Side-chain substitutions in a minibinder against a MaoC family dehydratase

The target, a MaoC family dehydratase from Hyphomicrobiales: MKLYYEDIEKGAVYKTGGVTVTEDAIIRYAMDYDVQPFHVDREAAKQSIFGELVASGLHTLSLTFRLCNQEGLFTKTAVAGLGFDAVRFHAPVRPGSTLRATATVLDRRMSASRPQYGIVTWLIETHDNRGDRVLSLTMSHLQESRAASVPAPAAG

The starting 65-residue minibinder: SEETARLLAAASDDQLMHGFVIFMLRVGGHEVDEPSDLFPDEPDEDEAIEVYQLFMKAMERRFDN

Here is the predicted structure of the unmutated complex.
Amino acid sequence: MKLYYEDIEKGAVYKTGGVTVTEDAIIRYAMDYDVQPFHVDREAAKQSIFGELVASGLHTLSLTFRLCNQEGLFTKTAVAGLGFDAVRFHAPVRPGSTLRATATVLDRRMSASRPQYGIVTWLIETHDNRGDRVLSLTMSHLQESRAASVPAPAAG
Amino acid sequence: SEETARLLAAASDDQLMHGFVIFMLRVGGHEVDEPSDLFPDEPDEDEAIEVYQLFMKAMERRFDN
Repeated sequence: MKLYYEDIEKGAVYKTGGVTVTEDAIIRYAMDYDVQPFHVDREAAKQSIFGELVASGLHTLSLTFRLCNQEGLFTKTAVAGLGFDAVRFHAPVRPGSTLRATATVLDRRMSASRPQYGIVTWLIETHDNRGDRVLSLTMSHLQESRAASVPAPAAG
Repeated sequence: SEETARLLAAASDDQLMHGFVIFMLRVGGHEVDEPSDLFPDEPDEDEAIEVYQLFMKAMERRFDN
């Protein structure tokens, strides 16, 4: 899918496929990147506020962006990501959870500093197989514009 | 840069995605106390564009099989 700025309408909702998060994946990711007892040690996790092993929030965020990219939402005309904002973890991700994401267009405008591009602001939300929201964030992308595909006129 | 492109191409999938997540959090103004060998800590706008494009190219190479 190739979405230029002009194709991305405010209020549009895009959906991803799913990914099932296994205990093995949770432990492997956490051993490398977020070593907390409740992410790597099932017995310690029982004594934590979570009551069981849970995925790192960073792992959930990584999987969410991967799901969006597998749908091709950002890969062909997104020139730059302008950062993740308003990141909130609403519920833990447990072994066996299946995650799916939606990306909703909150806003779009032409870039004042780079007029060959538009800026699209996305609300990204991740839900598990029970329907619970586990993650939300906003993200802005600098998007290629169809108008910018034509060479600019000579400066006057 | 060429060095950045080489580092991203050689990284494991998990290293690449984790590093990118940290990068995007920092660009969004979040304080993240984790150094990265793969992604610049405080890029200017032009560098952020370049790094993002190199990341997407590295991701495409991993799905080209």

The site spanned a helical surface of the target, including Tyr33, Leu61, Phe65 and Arg66, and a neighbouring strand running from Val79 to Asp85. The binder's second helix lay across both, while its third reached Val79 to Gly81 and the loops carrying Thr75 and Arg114. All structures were computed, and every binding outcome is a prediction from a modelled interface rather than a measurement. Each variant was made from, and compared with, the best design so far, called the reference. Substitutions always refer to the binder.

1. With Q15N and Q53L together, predicted binding was essentially unchanged, and neither was kept. Binder Gln15 had made a backbone hydrogen bond to target Tyr33, and Gln53 had rested against target Val79. The variant could not be placed reliably, so its contacts were unknown.

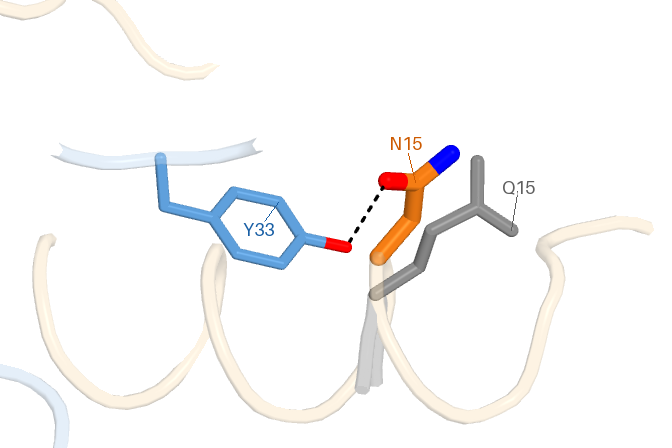
Q15N near target Tyr33, with the old side chain in gray, the new one in orange and target residues in blue. Each close-up shows one of several predicted models, with close polar atoms joined by dashes; the description keeps to bonds found in a majority of the models.

2. G28M with I49F underperformed in silico. Binder Gly28 had grazed the target strand from Leu82 to Asp85, while Ile49 sat against target Ala80, Arg114 and Leu142. Either larger side chain might have crowded the interface, but the pose was too uncertain to tell.

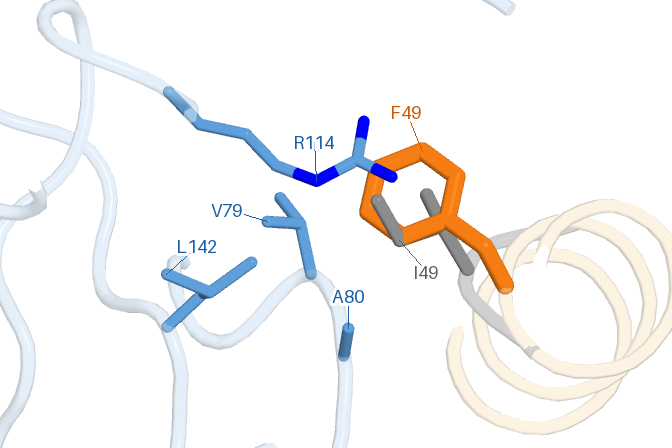
I49F beside target Val79, Ala80, Arg114 and Leu142.

3. D13L made no appreciable difference to predicted binding and was not retained. In the second helix, a salt bridge to target Arg66 gave way to nonpolar contact with the same residue. Leucine may have compensated by lying against the arginine's aliphatic stem.

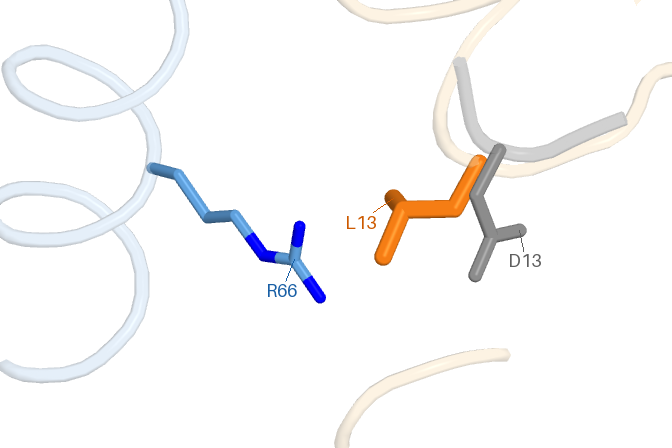
D13L next to target Arg66.

4. The pair H18L and Q53W reduced predicted binding. Binder His18 had hydrogen-bonded to target Tyr29 and leaned on Tyr33. Leucine could not make that bond, and tryptophan added bulk near target Val79, but no dependable pose emerged to distinguish these explanations.

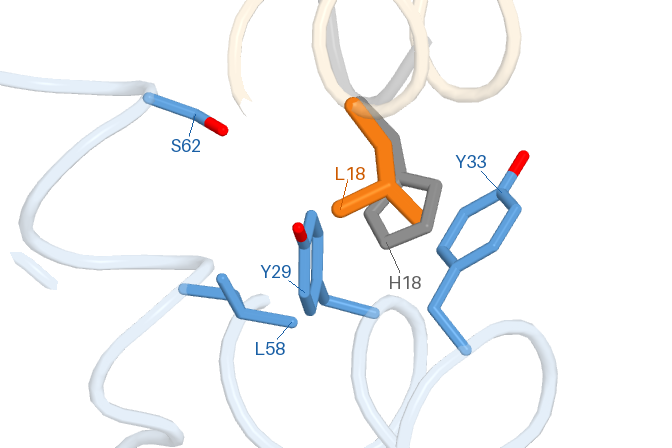
H18L among target Tyr29, Tyr33, Leu58 and Ser62.

5. Y52F greatly improved predicted binding and became the reference. The third-helix ring still covered target Ala78 to Gly81, but lost its hydrogen bond to target His141. Binder Gln53 gained a hydrogen bond to the target's Val79 backbone and Met59 met target Asn69, while some contacts with target Arg114 and Phe65 disappeared. Removing the hydroxyl probably let the helix settle more favorably against the strand.

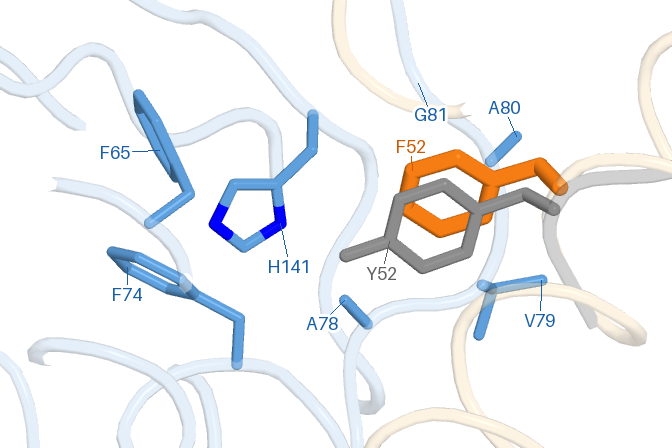
Y52F with target Ala78 to Gly81, Phe65, Phe74 and His141.

6. The predicted effect of M59A was positive, and it was carried forward. Alanine kept the third helix in contact with target Asn69. A small, helix-favoring residue may have fitted more easily here, although the contacts showed no clear cause.

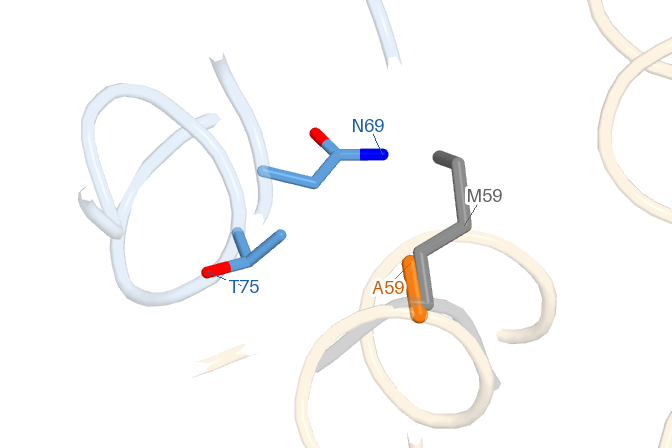
M59A near target Asn69 and Thr75.

7. The reversion F52Y was predicted to bind worse. The hydrogen bond to target His141 returned, and binder Glu60 formed a salt bridge with target Lys76, but Gln53 lost its bond to the target's Val79 backbone. This mirrored variant 5, suggesting that satisfying the hydroxyl came at the expense of a better fit along the strand.

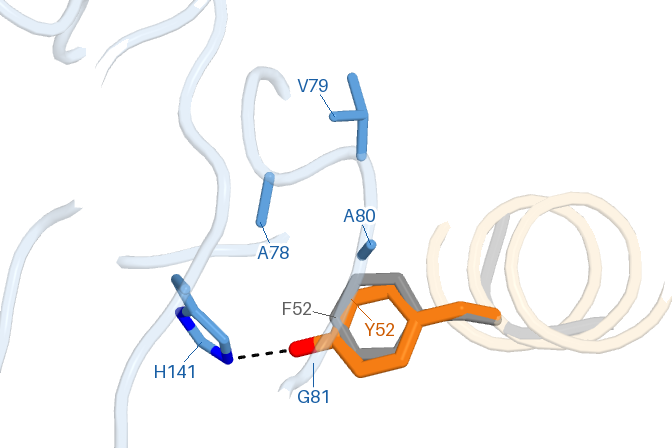
F52Y against target Ala78 to Gly81 and His141.

8. Combining D33G with A59M sharply reduced predicted binding. Binder position 33, in a loop, had no persistent target contact with either residue. Met59 only brushed target Asn69 and Thr75, and the salt bridge from binder Asp64 to target Lys76 was lost. Methionine undid the previous gain, and glycine may also have loosened the loop.

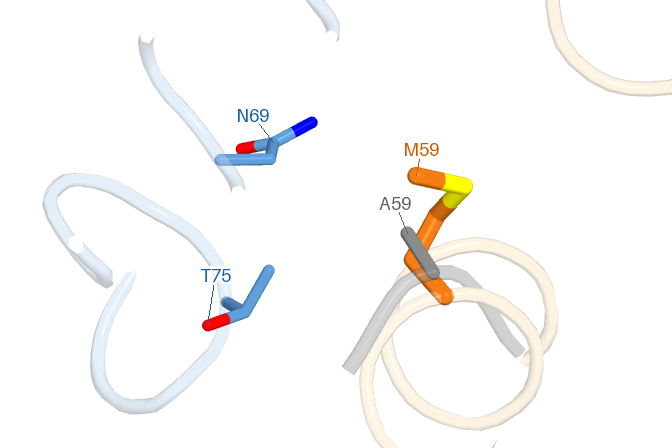
A59M beside target Asn69 and Thr75.

9. F63K with D64L underperformed by a wide margin in silico. Near the binder's C-terminus, Phe63 had lain across target Arg66, Asn69 and Gln70, and Asp64 had paired with target Lys76. Neither replacement maintained a contact. Lost ring packing, lost charge pairing or a lysine placed near the arginine could each have contributed.

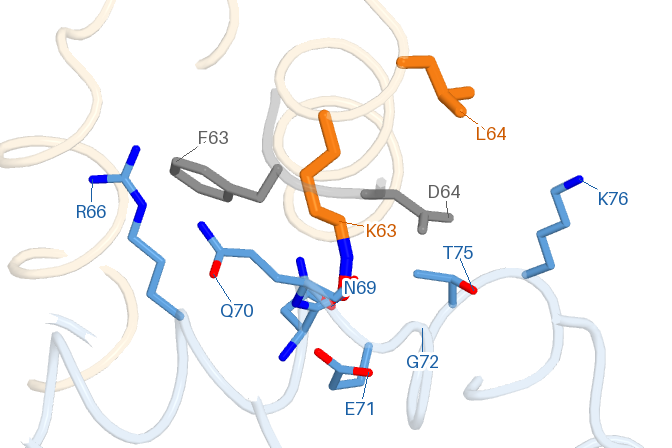
F63K and D64L near target Arg66, Asn69, Gln70 and Lys76.

10. M17L left predicted binding about level, so the reference stood. Leucine met the same target residues as methionine: Ser62, Phe65 and Arg66. Binder Phe20 took over contact with target Phe84 from Val21, which suggested that the second helix could accommodate either hydrophobic side chain.

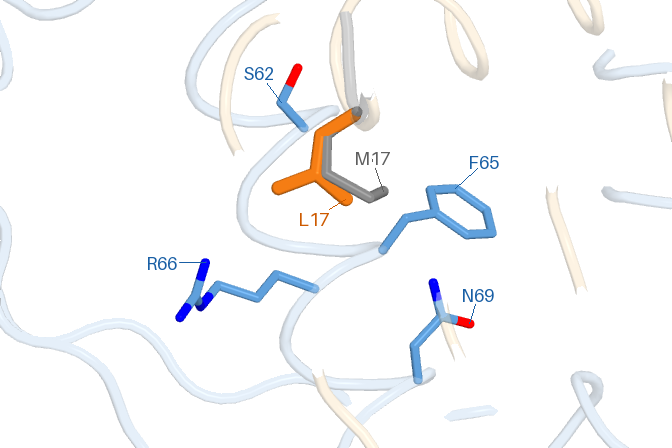
M17L facing target Ser62, Phe65, Arg66 and Asn69.

11. P43L with A59M outperformed the reference in silico and replaced it. Met59 touched target Asn69, as alanine had, and binder His30 regained a hydrogen bond to the target's Phe84 backbone. This design differed from the lower-ranked variant 5 only by P43L, which pointed to that substitution as the helpful one. Neither residue at this loop position held a target contact, so the effect was presumably indirect.

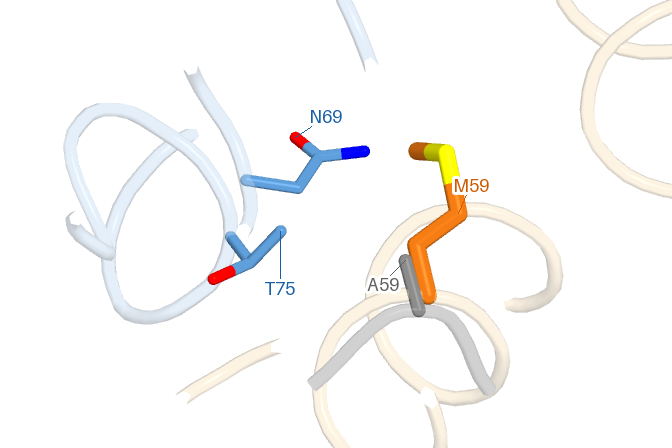
A59M with target Asn69 and Thr75.

12. Predicted binding fell steeply with M24V and H30Y. Binder Met24 had nestled among target Gly81, Gly83, Phe84 and Met139, and both it and His30 had hydrogen-bonded to the Phe84 backbone. Short, branched valine might have underfilled that space, or tyrosine disturbed the strand contact, but there was no trustworthy pose to check.

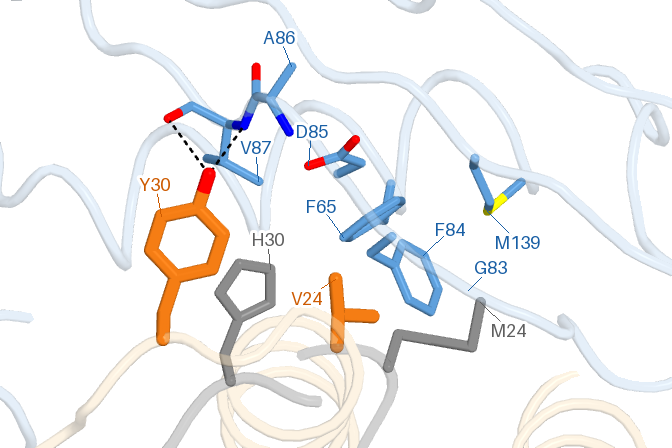
M24V and H30Y near target Phe65, Gly83 to Val87 and Met139.

13. V27I was neutral for predicted binding and was not adopted. Isoleucine lay against target Leu82 and Gly83 just as valine had, so its extra carbon apparently added little. Binder His30 lost its bond to the target's Phe84 backbone without evident penalty.

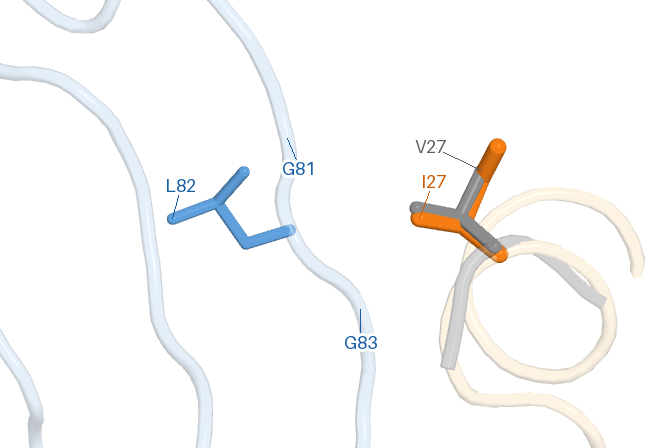
V27I alongside target Gly81, Leu82 and Gly83.

14. The predicted effect of G28D was strongly negative. Aspartate pressed against target Gly83, while binder Met24 lost its backbone hydrogen bond to target Phe84 and Val27 lost contact with Gly83. A side chain here probably pushed the second helix off the strand, consistent with variant 2, and its charge may have added to the cost.

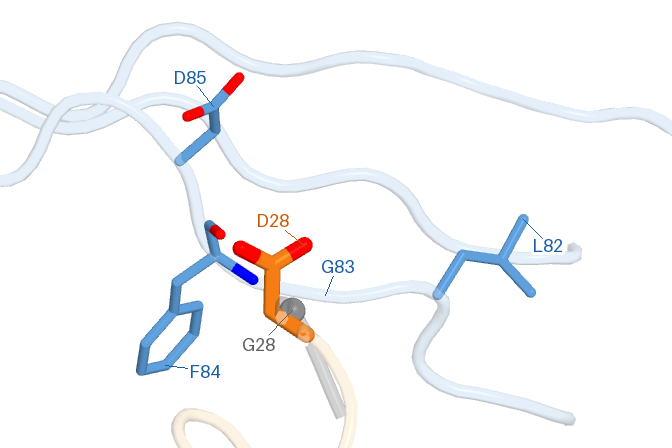
G28D at target Leu82 to Asp85.

15. M56A was predicted to bind worse. From the third helix, methionine had reached both Phe74 and Thr75 in a target loop, whereas alanine reached only Thr75. The longer side chain seemed to supply useful hydrophobic contact with the ring.

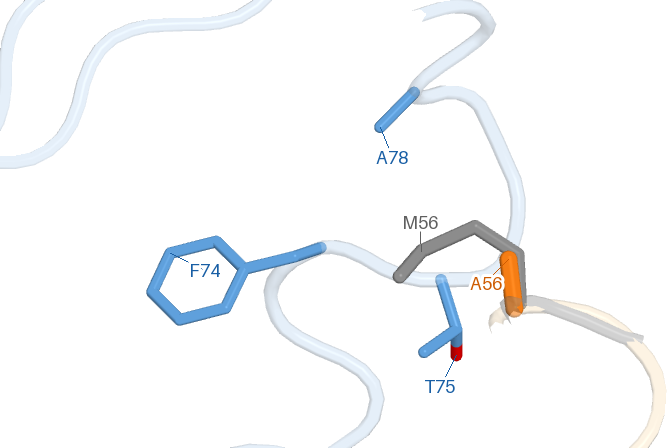
M56A near target Phe74, Thr75 and Ala78.

16. Q53D also reduced predicted binding. Binder Gln53 had hydrogen-bonded to the target's Val79 backbone, but the shorter aspartate, which has no side-chain donor, made no lasting contact. Losing the bond was a plausible cause, though leucine had been tolerated in variant 1, before that bond formed.

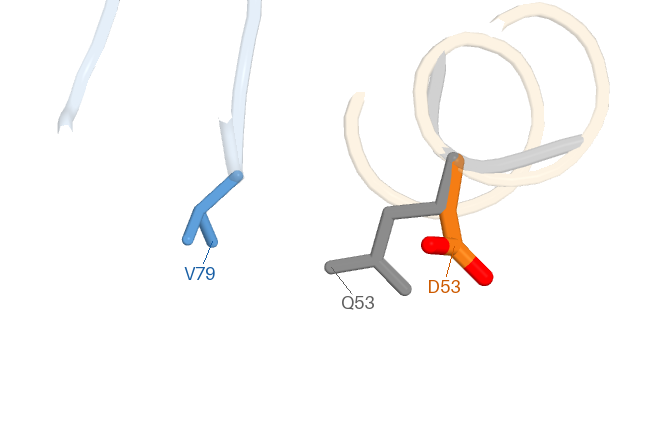
Q53D opposite target Val79.

17. With F63L, predicted binding was greatly reduced. Leucine touched target Asn69 and Gln70 but not Arg66, and binder Met17 and Val21 lost contact with target Phe65 and Phe84, respectively. Hydrophobicity alone appeared insufficient. As variant 9 had hinted, the broad aromatic face against the arginine probably mattered.

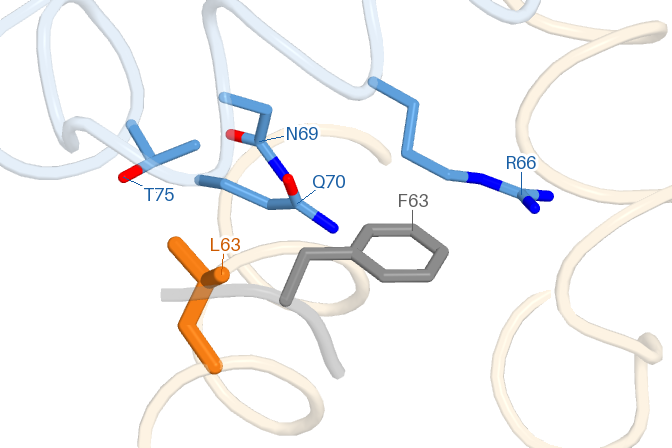
F63L among target Arg66, Asn69, Gln70 and Thr75.

The best design overall was variant 11, which was predicted to bind far better than the start and had a confidently modelled interface. It carried just P43L and Y52F, since position 59 had returned to methionine.

Its sequence: SEETARLLAAASDDQLMHGFVIFMLRVGGHEVDEPSDLFPDELDEDEAIEVFQLFMKAMERRFDN

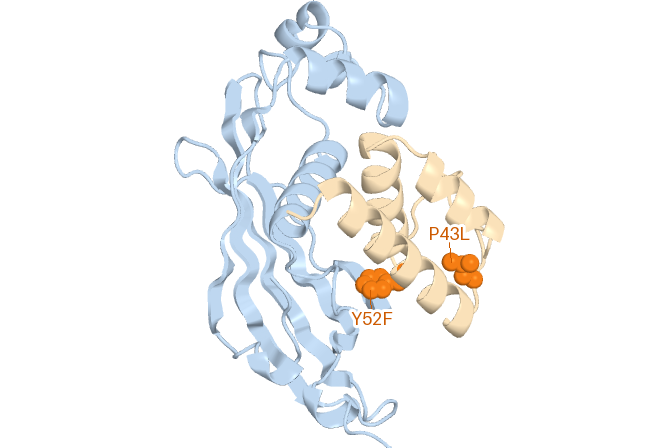
The final complex, with the target in pale blue, the binder in pale orange and side chains differing from the start as orange spheres.

Against this target, the predictions favored a close fit to the Val79 to Phe84 strand, flanked by hydrophobic and aromatic contacts. On the binder's third helix, that meant phenylalanine rather than tyrosine at 52, glutamine at 53 to bond with the target backbone, a long nonpolar side chain at 56 for target Phe74, and phenylalanine at 63 against target Arg66. On the second helix, they favored glycine at 28, leaving room for the strand. Binder Met24, His30 and Asp64 also looked worth preserving, though each was changed only in a pair. Leucine was preferred to proline at 43, away from the interface, while positions 13, 17 and 27 tolerated the aliphatic replacements tried. The changes to avoid were a hydroxyl at 52, aspartate at 28 or 53, and smaller side chains at 56 or 63.